The binder covered a patch of loops and strands on an ASCH domain-containing protein from Burkholderiaceae, where arginines and lysines lay alongside nonpolar and aromatic side chains. Every structure and binding effect described here was computed, and none was measured in an experiment.

Target sequence: MKALSVRQPWAWLIVRPDLSGTARLAAIAAGEIKDIENRVWPTRLRGRFLVHASKAMTRAEYDDAQDPLWASGGPTIQLPPFEQLERGGIIGAATIDACIHPADRTSKWHADGQYGFHLVDVKPIPFVPCKGALQFFDVPVDVAAQLQQMHDLGAIA

Starting minibinder, 94 residues: RLILRARLDPVEEFVELKERLGPYEIEMQMMLTDDGRVAVLLRAENLETGAVDEVEVTFDANRPGEFYFEANGLDLTIRYDPDTRQAEVEVIIR

The predicted pose of the binder on its target:
């Protein structure tokens, strides 16, 4: 079971646990959900993976995410308070269906000079504590068992 | 003080290392990307406090480079040498 560690608030901007149903579909159509994860490295990995919220986050990074998104004409998004952003665990699941070369950017979420992992079918998961690692990593067997148990009990899809 | 050294294998073009320095666990990965850059990825975790810092940097594969990063209680210096295709990460506890 693969996971990718993403720094907050970017992990929240991918998962958007505040949105469901018709409101979520509208946000997707409006480009208000972060559909690109930016990395300096490419990947051949495709399919389902877990979104891990990195324990690493700075106030400056949180503030920077608010300013560029709003100032550059991005969607009007209210970030959760800095202190309420979940960190150091699994917060969702997503599907990577493409790794877009830096020269082929089309999404406003795709940063200049970086590879863009295109994400679809994103779903929130109740927080599960888990250590992060570099790149795509295998979650520990106890974390995988907990996620499987949550799925079997209908707590997650 | 800890020095991590990684050299790209001509065939695999990917290296990973994990080392300890006092309470810190340092993970390093290095790879050549298809756009002519070298990516160096670092994760530093203080196992006593749980504090984590992460950085990703790129170098031109054909030019020397250096990057300095301050983490929680650590000074990290990343140096790239294109002649050997080696990156060196010097880690010092402040």
């Amino acid at each position: 079971m693969k996971a990718l560690s993403v720094r907050q608030p970017w992990a929240w901007l991918i998962v958007r646990p505040d949105l469901s149903g018709t409101a979520r579909l509208a946000a997707i159509a409006a480009g208000e959900i972060k559909d690109i994860e930016n990395r300096v490295w490419p990947t051949r990995l495709r399919g389902r993976f877990l979104v891990h919220a990195s324990k690493a986050m700075t106030r400056a990074e949180y503030d920077d995410a608010q300013d560029p998104l709003w100032a550059s004409g991005g969607p009007t998004i209210q970030l959760p308070p800095f202190e309420q952003l979940e960190r150091g665990g699994i917060i969702g699941a997503a599907t990577i269906d493409a790794c877009i070369h830096p020269a082929d950017r089309t999404s406003k979420w795709h940063a200049d000079g970086q590879y863009g992992f295109h994400l679809v079918d994103v779903k929130p998961i109740p927080f599960v504590p888990c250590k992060g690692a570099l790149q795509f990593f295998d979650v520990p067997v106890d974390v995988a068992a907990q996620l499987q148990q949550m799925h079997d009990l209908g707590a997650i899809a | 003080r800890l020095i991590l050294r990684a050299r790209l294998d001509p065939v695999e073009e990917f290296v990973e290392l994990k080392e300890r320095l006092g309470p810190y666990e340092i993970e390093m990965q290095m790879m050549l990307t298809d756009d002519g850059r070298v990516a160096v990825l670092l994760r530093a975790e203080n196992l006593e406090t749980g504090a984590v810092d992460e950085v990703e940097v790129t170098f031109d594969a054909n030019r020397p480079g250096e990057f300095y990063f301050e983490a929680n209680g650590l000074d990290l210096t990343i140096r790239y040498d294109p002649d050997t295709r080696q990156a060196e990460v010097e880690v010092i506890i402040r």

The binder met this surface with strands 3, 4 and 5 and a loop. Strands 3 and 4 lay against target Trp41 and Leu134, strand 5 reached target Arg7, Arg39 and Lys55, and the loop touched target Tyr115. Each design was made by mutating the incumbent, the best binder so far, which was initially the starting sequence.

## Design 1: E56D

Binder Glu56, on strand 5, formed a salt bridge with target Arg39, packed against Val40 and hydrogen-bonded to Trp41. Predicted affinity after E56D was reduced. Asp56 only grazed target Leu134 and Gln135, and the binder shifted, separating its Met31 from target Trp41. Aspartate keeps the charge but is one methylene shorter, so reach probably mattered.

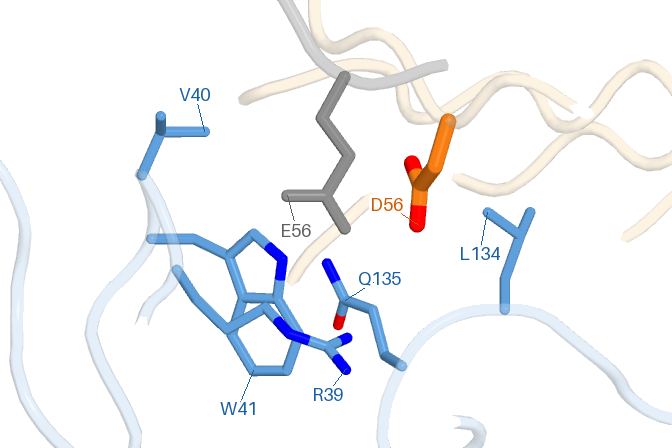
E56D, with the old side chain in gray, the new one in orange, and target Arg39, Val40, Trp41, Leu134 and Gln135 in blue. Here and below, any dashes link polar atoms that lie close in one sampled model; only those that persist from model to model count as bonds in the text.

## Design 2: E27Q, E54W, E56R

Glu56 changed again, along with binder Glu27, which rested on target Leu134, and binder Glu54, which paired with target Arg7 and hydrogen-bonded to Ser54. Set against the incumbent, this variant was far inferior in predicted binding. No reliable binding arrangement emerged. Both acidic partners of the target arginines were gone, and binder Arg56 may have repelled target Arg39.

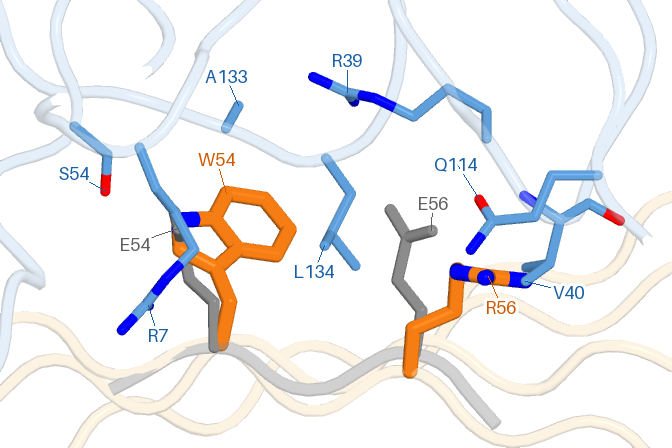
E54W and E56R, overlaid on the incumbent's pose, near target Arg7, Arg39, Val40 and Ser54.

## Design 3: F14K, R37H, E54S

On the binder, Phe14 of strand 2 brushed target Gln135, Arg37 of strand 4 hydrogen-bonded to the target Gly113 backbone, and Glu54 held target Arg7. These mutations sent predicted binding sharply downward. The binder could not be placed with confidence. Serine cannot make a salt bridge, which was a plausible cause, though the other mutations could have contributed.

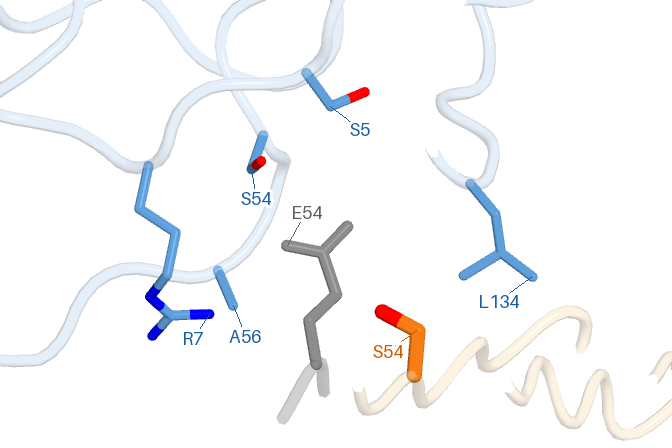
E54S near target Ser5, Arg7, Ser54 and Ala56.

## Design 4: T33K, E54W, E56L

Binder Thr33, on strand 3, nestled against target Pro42 and Tyr115, while binder Glu54 and Glu56 engaged the target arginines. Predicted affinity after their replacement was greatly reduced, and the pose was uncertain. Leucine would not repel target Arg39, suggesting that losing the salt bridges, or adding lysine at 33, was damaging enough.

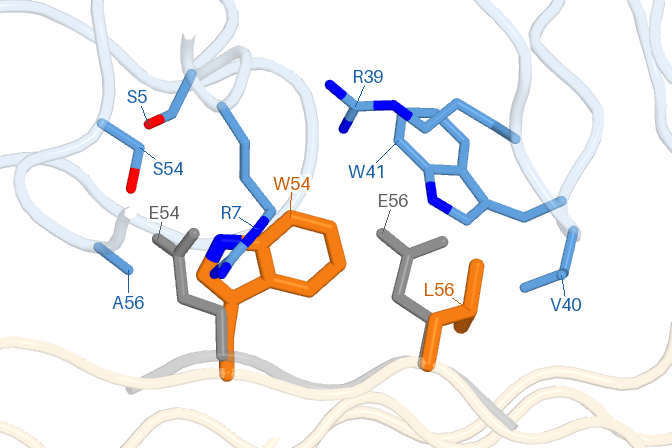
E54W and E56L, overlaid on the incumbent's pose, near target Arg7, Arg39, Trp41 and Ser54.

## Design 5: A6G, M31F, R43E

Binder Ala6, on strand 1, had no lasting target contact, and Met31, on strand 3, leaned on target Trp41. Binder Arg43, on strand 4, lay along target Gly132, Ala133 and Leu134, hydrogen-bonding to the glycine's backbone. Against the incumbent, the variant's modeled binding was inferior.

Gly6 still made no steady contact, and Phe31 touched target Trp41 and Gln135. Glu43 kept only target Leu134, while binder Thr33 and Glu56 lost their packing against target Tyr115 and Val40, respectively. Glutamate's inability to donate arginine's hydrogen bond may have been part of the cost.

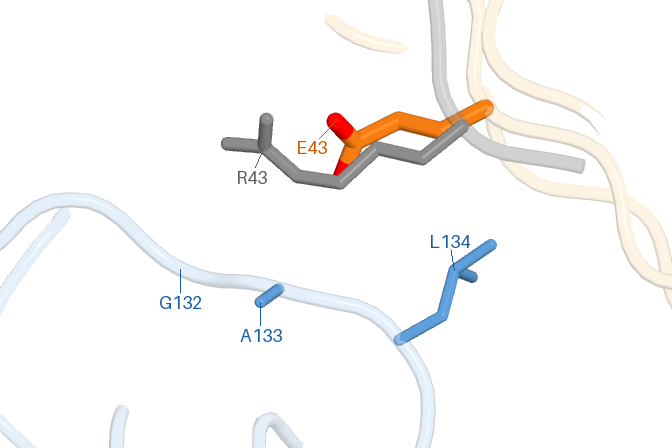
R43E beside target Gly132, Ala133 and Leu134.

## Design 6: E45W, G50N, E56V

Binder Glu45, on strand 4, paired with target Lys131. On strand 5, the Gly50 backbone hydrogen-bonded to target Lys55, and Glu56 paired with target Arg39. The direction of predicted binding was steeply downward, with no dependable pose. Replacing charged partners with hydrophobic groups was a likely cause, and asparagine may also have strained a backbone suited to glycine.

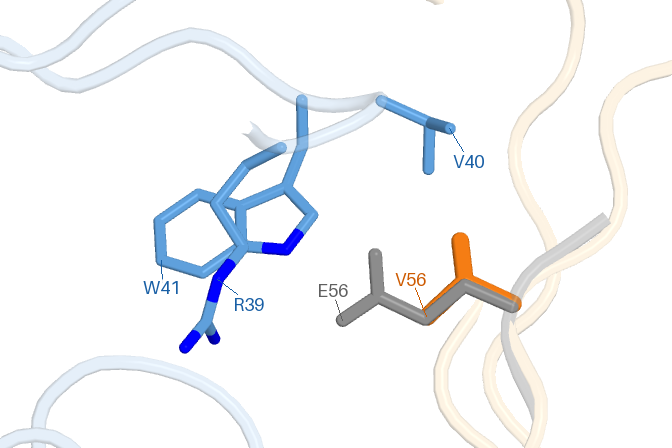
E56V, overlaid on the incumbent's pose, near target Arg39, Val40 and Trp41.

## Design 7: Q29Y, R43L, E56W

Binder Gln29, on strand 3, touched target Leu134 and hydrogen-bonded to Gln135. Binder Arg43 and Glu56 held target Gly132 and Arg39, respectively. Computed affinity after these mutations fell greatly, and the model gave no trustworthy complex. The more hydrophobic replacements probably could not reproduce the directional polar contacts they displaced.

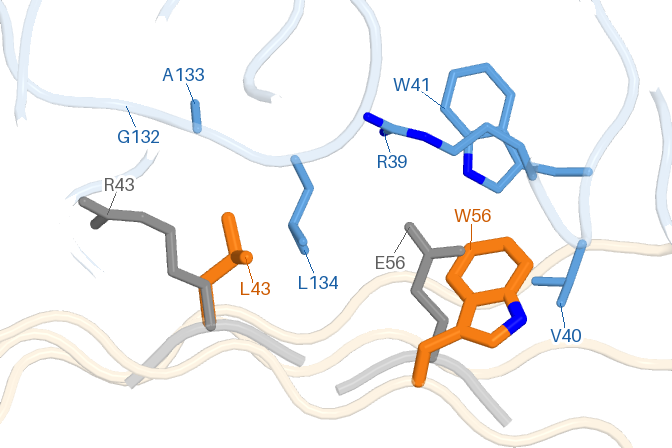
E56W and R43L, overlaid on the incumbent's pose, near target Arg39, Trp41, Gly132 and Leu134.

## Design 8: M31Y, D35F, L42M

In the binder, Met31 met target Trp41, loop residue Asp35 hydrogen-bonded to target Tyr115, and Leu42 scarcely reached target Leu134. Compared with the incumbent, this variant was predicted to bind far more weakly. Its placement was unresolved. Phenylalanine removed a hydrogen-bond acceptor from the loop, a possible cause that could not be separated from the other changes.

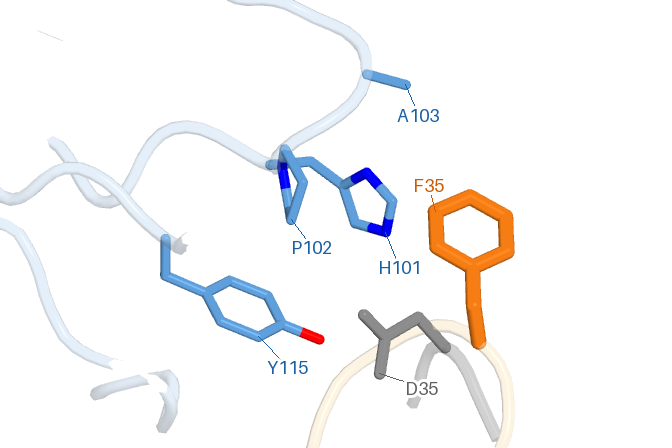
D35F, overlaid on the incumbent's pose, near target His101, Pro102 and Tyr115.

## Design 9: R43W

Here only binder Arg43 changed, the residue that followed the target loop from Gly132 to Leu134. R43W moved predicted binding far downward and left no convincing pose. A rigid indole apparently could not replace a flexible chain that both lay along the loop and hydrogen-bonded to its backbone.

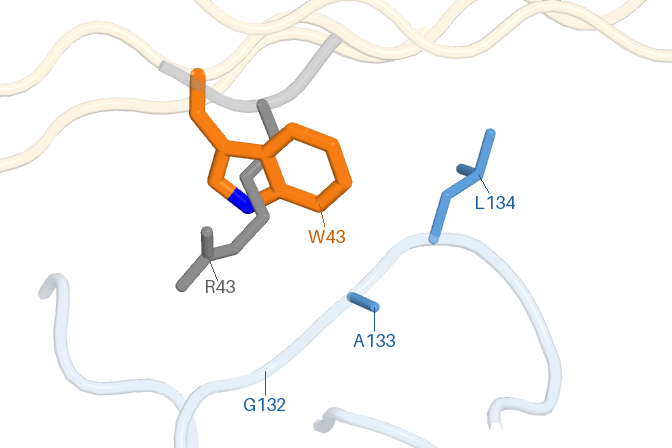
R43W beside target Gly132, Ala133 and Leu134.

## Design 10: T33D, D34P, R43F

Binder Thr33 sat against target Pro42 and Tyr115, binder Asp34 hydrogen-bonded to that tyrosine, and Arg43 held the target Gly132 loop. Expected affinity after these mutations was much reduced, and no contacts could be assigned reliably. Given the R43W result, another aromatic ring at 43 was a reasonable suspect.

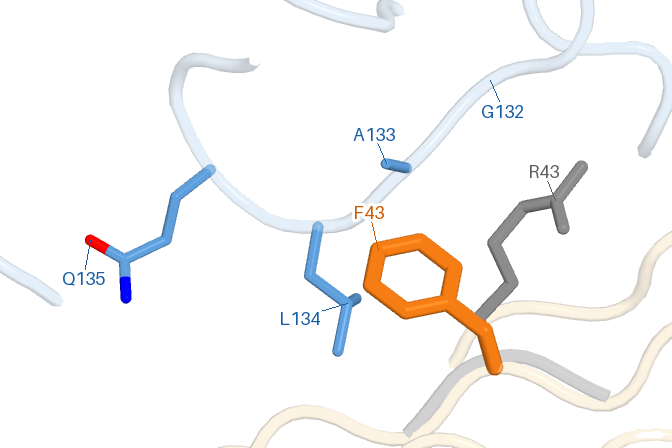
R43F, overlaid on the incumbent's pose, near target Gly132, Ala133, Leu134 and Gln135.

## Design 11: T33W

This mutation enlarged binder Thr33, the neighbor of target Pro42 and Tyr115. Set against the incumbent, T33W was far inferior in computed binding. The model found no assured fit. The space that accommodated threonine was probably too small for tryptophan.

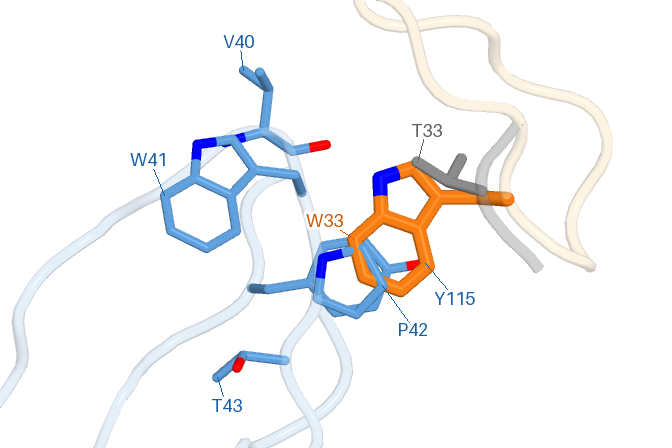
T33W, overlaid on the incumbent's pose, near target Trp41, Pro42 and Tyr115.

## Design 12: D34Y, D35M, R37T

Binder Asp34 and Asp35 both hydrogen-bonded to target Tyr115, and binder Arg37 to target Gly113. Replacing them together drove predicted binding sharply downward, leaving the docking in doubt. Lost hydrogen bonds or added bulk in the loop could have been responsible.

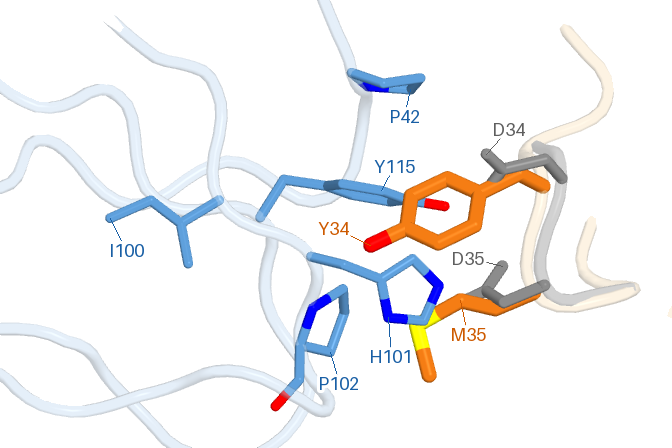
D34Y and D35M, overlaid on the incumbent's pose, near target Pro42, His101, Pro102 and Tyr115.

## Design 13: V52L, D53L, E56P

Along binder strand 5, Val52 rested on target Lys55, Asp53 skimmed target Ala56, and Glu56 paired with target Arg39. Predicted affinity after these mutations was greatly reduced, so the starting design remained the incumbent. No credible pose appeared. Proline removed the charge at 56 and, lacking a backbone amide hydrogen, probably disturbed the strand too.

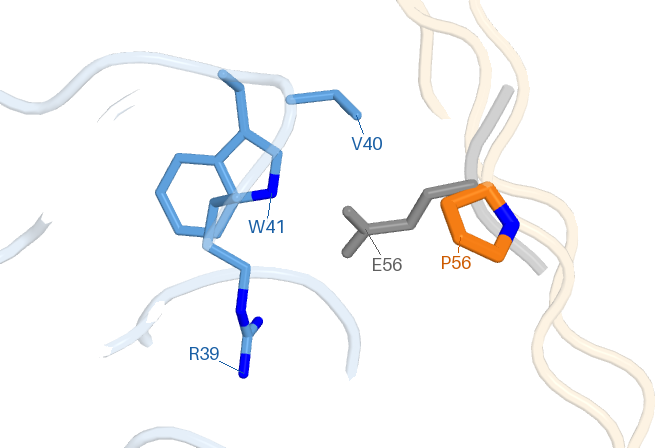
E56P, overlaid on the incumbent's pose, near target Arg39, Val40 and Trp41.

## Design 14: F14E, R37K, D53M

Binder Phe14 and Asp53 made only glancing contact with target Gln135 and Ala56, respectively, while binder Arg37 hydrogen-bonded to target Gly113. Against the incumbent, this variant's predicted binding was superior, and all three mutations were carried forward.

Glu14 hydrogen-bonded to target Gln135, whereas Lys37 and Met53 had no persistent target contact. Binder Glu54 gained packing against target Ala56, and binder Glu56 lost its packing against target Val40. The new hydrogen bond was a plausible benefit, but this comparison alone could not assign credit.

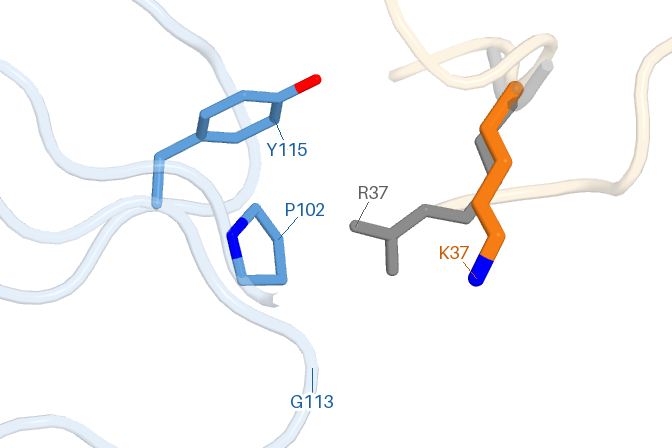
R37K near target Pro102, Gly113 and Tyr115.

## Design 15: E14F

Binder Glu14, now hydrogen-bonded to target Gln135, reverted to phenylalanine. Predicted binding moved downward, and the incumbent stayed. Phe14 hardly reached target Gln135, and binder Gln29 stopped packing against that residue. This isolated change supported glutamate in this background, probably because its carboxylate could accept a hydrogen bond from the glutamine amide.

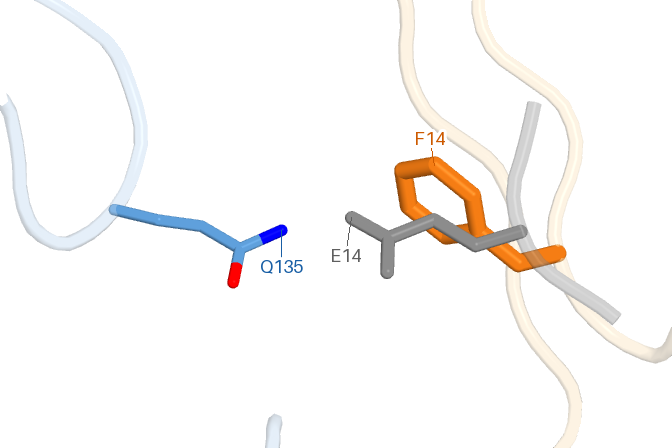
E14F beside target Gln135.

## Design 16: T58A

Binder Thr58, on strand 5, lay against target Val40. Predicted affinity after T58A improved, making this the new incumbent. Ala58 kept the valine contact. Elsewhere, target Tyr115 gained hydrogen bonds with binder Asp34 and the Asp35 backbone, plus packing with Asp35. A small nonpolar side chain may have suited the valine and let the binder loop settle closer.

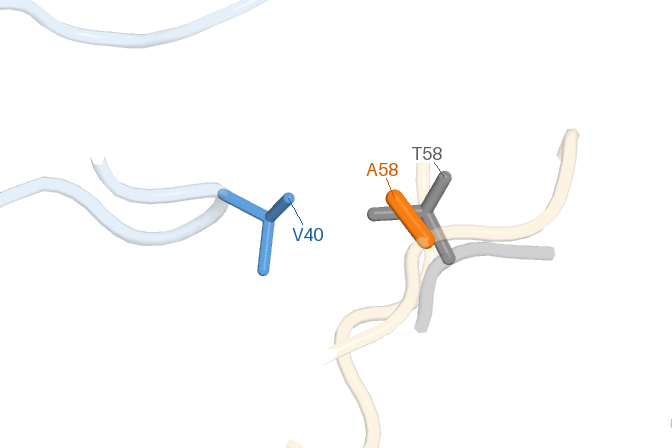
T58A beside target Val40.

## Design 17: L41Y

Binder Leu41, on strand 4, touched both target Trp41 and Leu134. Compared with the incumbent, L41Y was far inferior in modeled binding and was dropped. It had no well-defined pose. Tyrosine probably crowded this nonpolar contact or buried a hydroxyl without a partner.

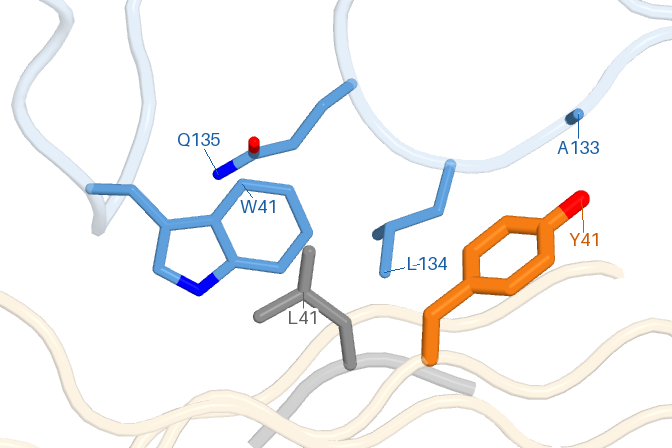
L41Y near target Trp41, Ala133, Leu134 and Gln135.

## Design 18: E14F, D34P, D75E

Binder Glu14 and Asp34 hydrogen-bonded to target Gln135 and Tyr115, respectively, while Asp75, on binder strand 7, had no stable target contact. The direction of predicted binding was upward, and this variant became the incumbent.

Pro34 packed against target Pro42, Phe14 merely brushed target Gln135, and Glu75 made no steady contact. Because E14F alone had been unfavorable earlier, the other mutations probably outweighed it. Proline may have helped by adding packing and stiffening the loop, but it was never tested alone, and the contacts could not explain any effect of D75E.

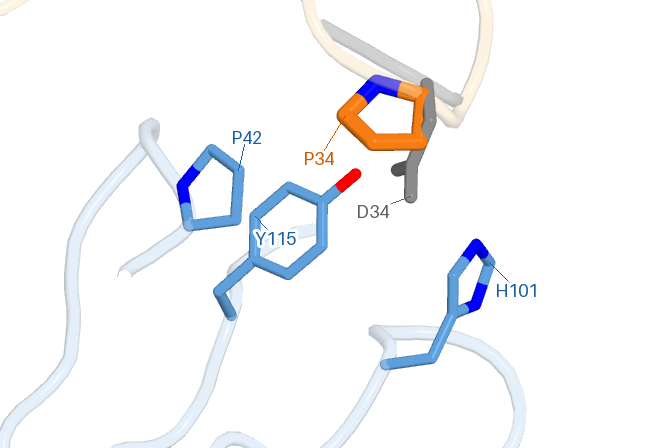
D34P near target Pro42, His101 and Tyr115.

## The overall best

Design 18 ranked highest and was predicted to bind far better than the start. It carried D34P, R37K, D53M, T58A and D75E, with position 14 back at its original phenylalanine.

Final sequence: RLILRARLDPVEEFVELKERLGPYEIEMQMMLTPDGKVAVLLRAENLETGAVMEVEVAFDANRPGEFYFEANGLELTIRYDPDTRQAEVEVIIR

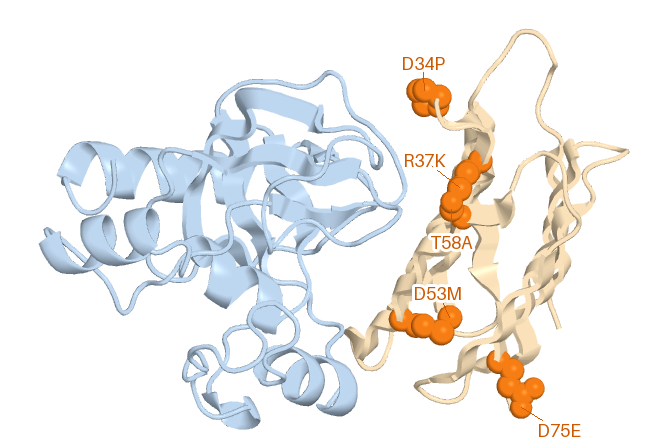
The final complex, with the target in pale blue, the binder in pale orange, and side chains that differed from the start as orange spheres.

## What this target wanted

The predictions favored acidic side chains facing the target's basic residues: binder Glu54 with target Arg7, Glu56 with target Arg39, and Glu45 with target Lys131. The evidence was clearest at 56, where even aspartate fell short. The other two were changed only in combinations.

They also favored keeping binder Leu41 against target Trp41 and Leu134, and Arg43 along the target Gly132 loop. Binder Glu27, Gln29 and Met31 completed this region of the confidently modeled final interface, while Gly50 and Val52 met target Lys55.

Near target Val40, Pro42 and Tyr115, the preferred binder residues were compact: Ala58, Thr33 and possibly Pro34, with Asp35 supplying hydrogen bonds to the tyrosine. Glutamate at binder position 14 helped in one background but was dispensable, as was the hydrogen bond from binder Arg37.

Above all, the predictions favored avoiding bulky aromatics at binder positions 33, 41 and 43, and preserving the charge and reach of the glutamates on strand 5.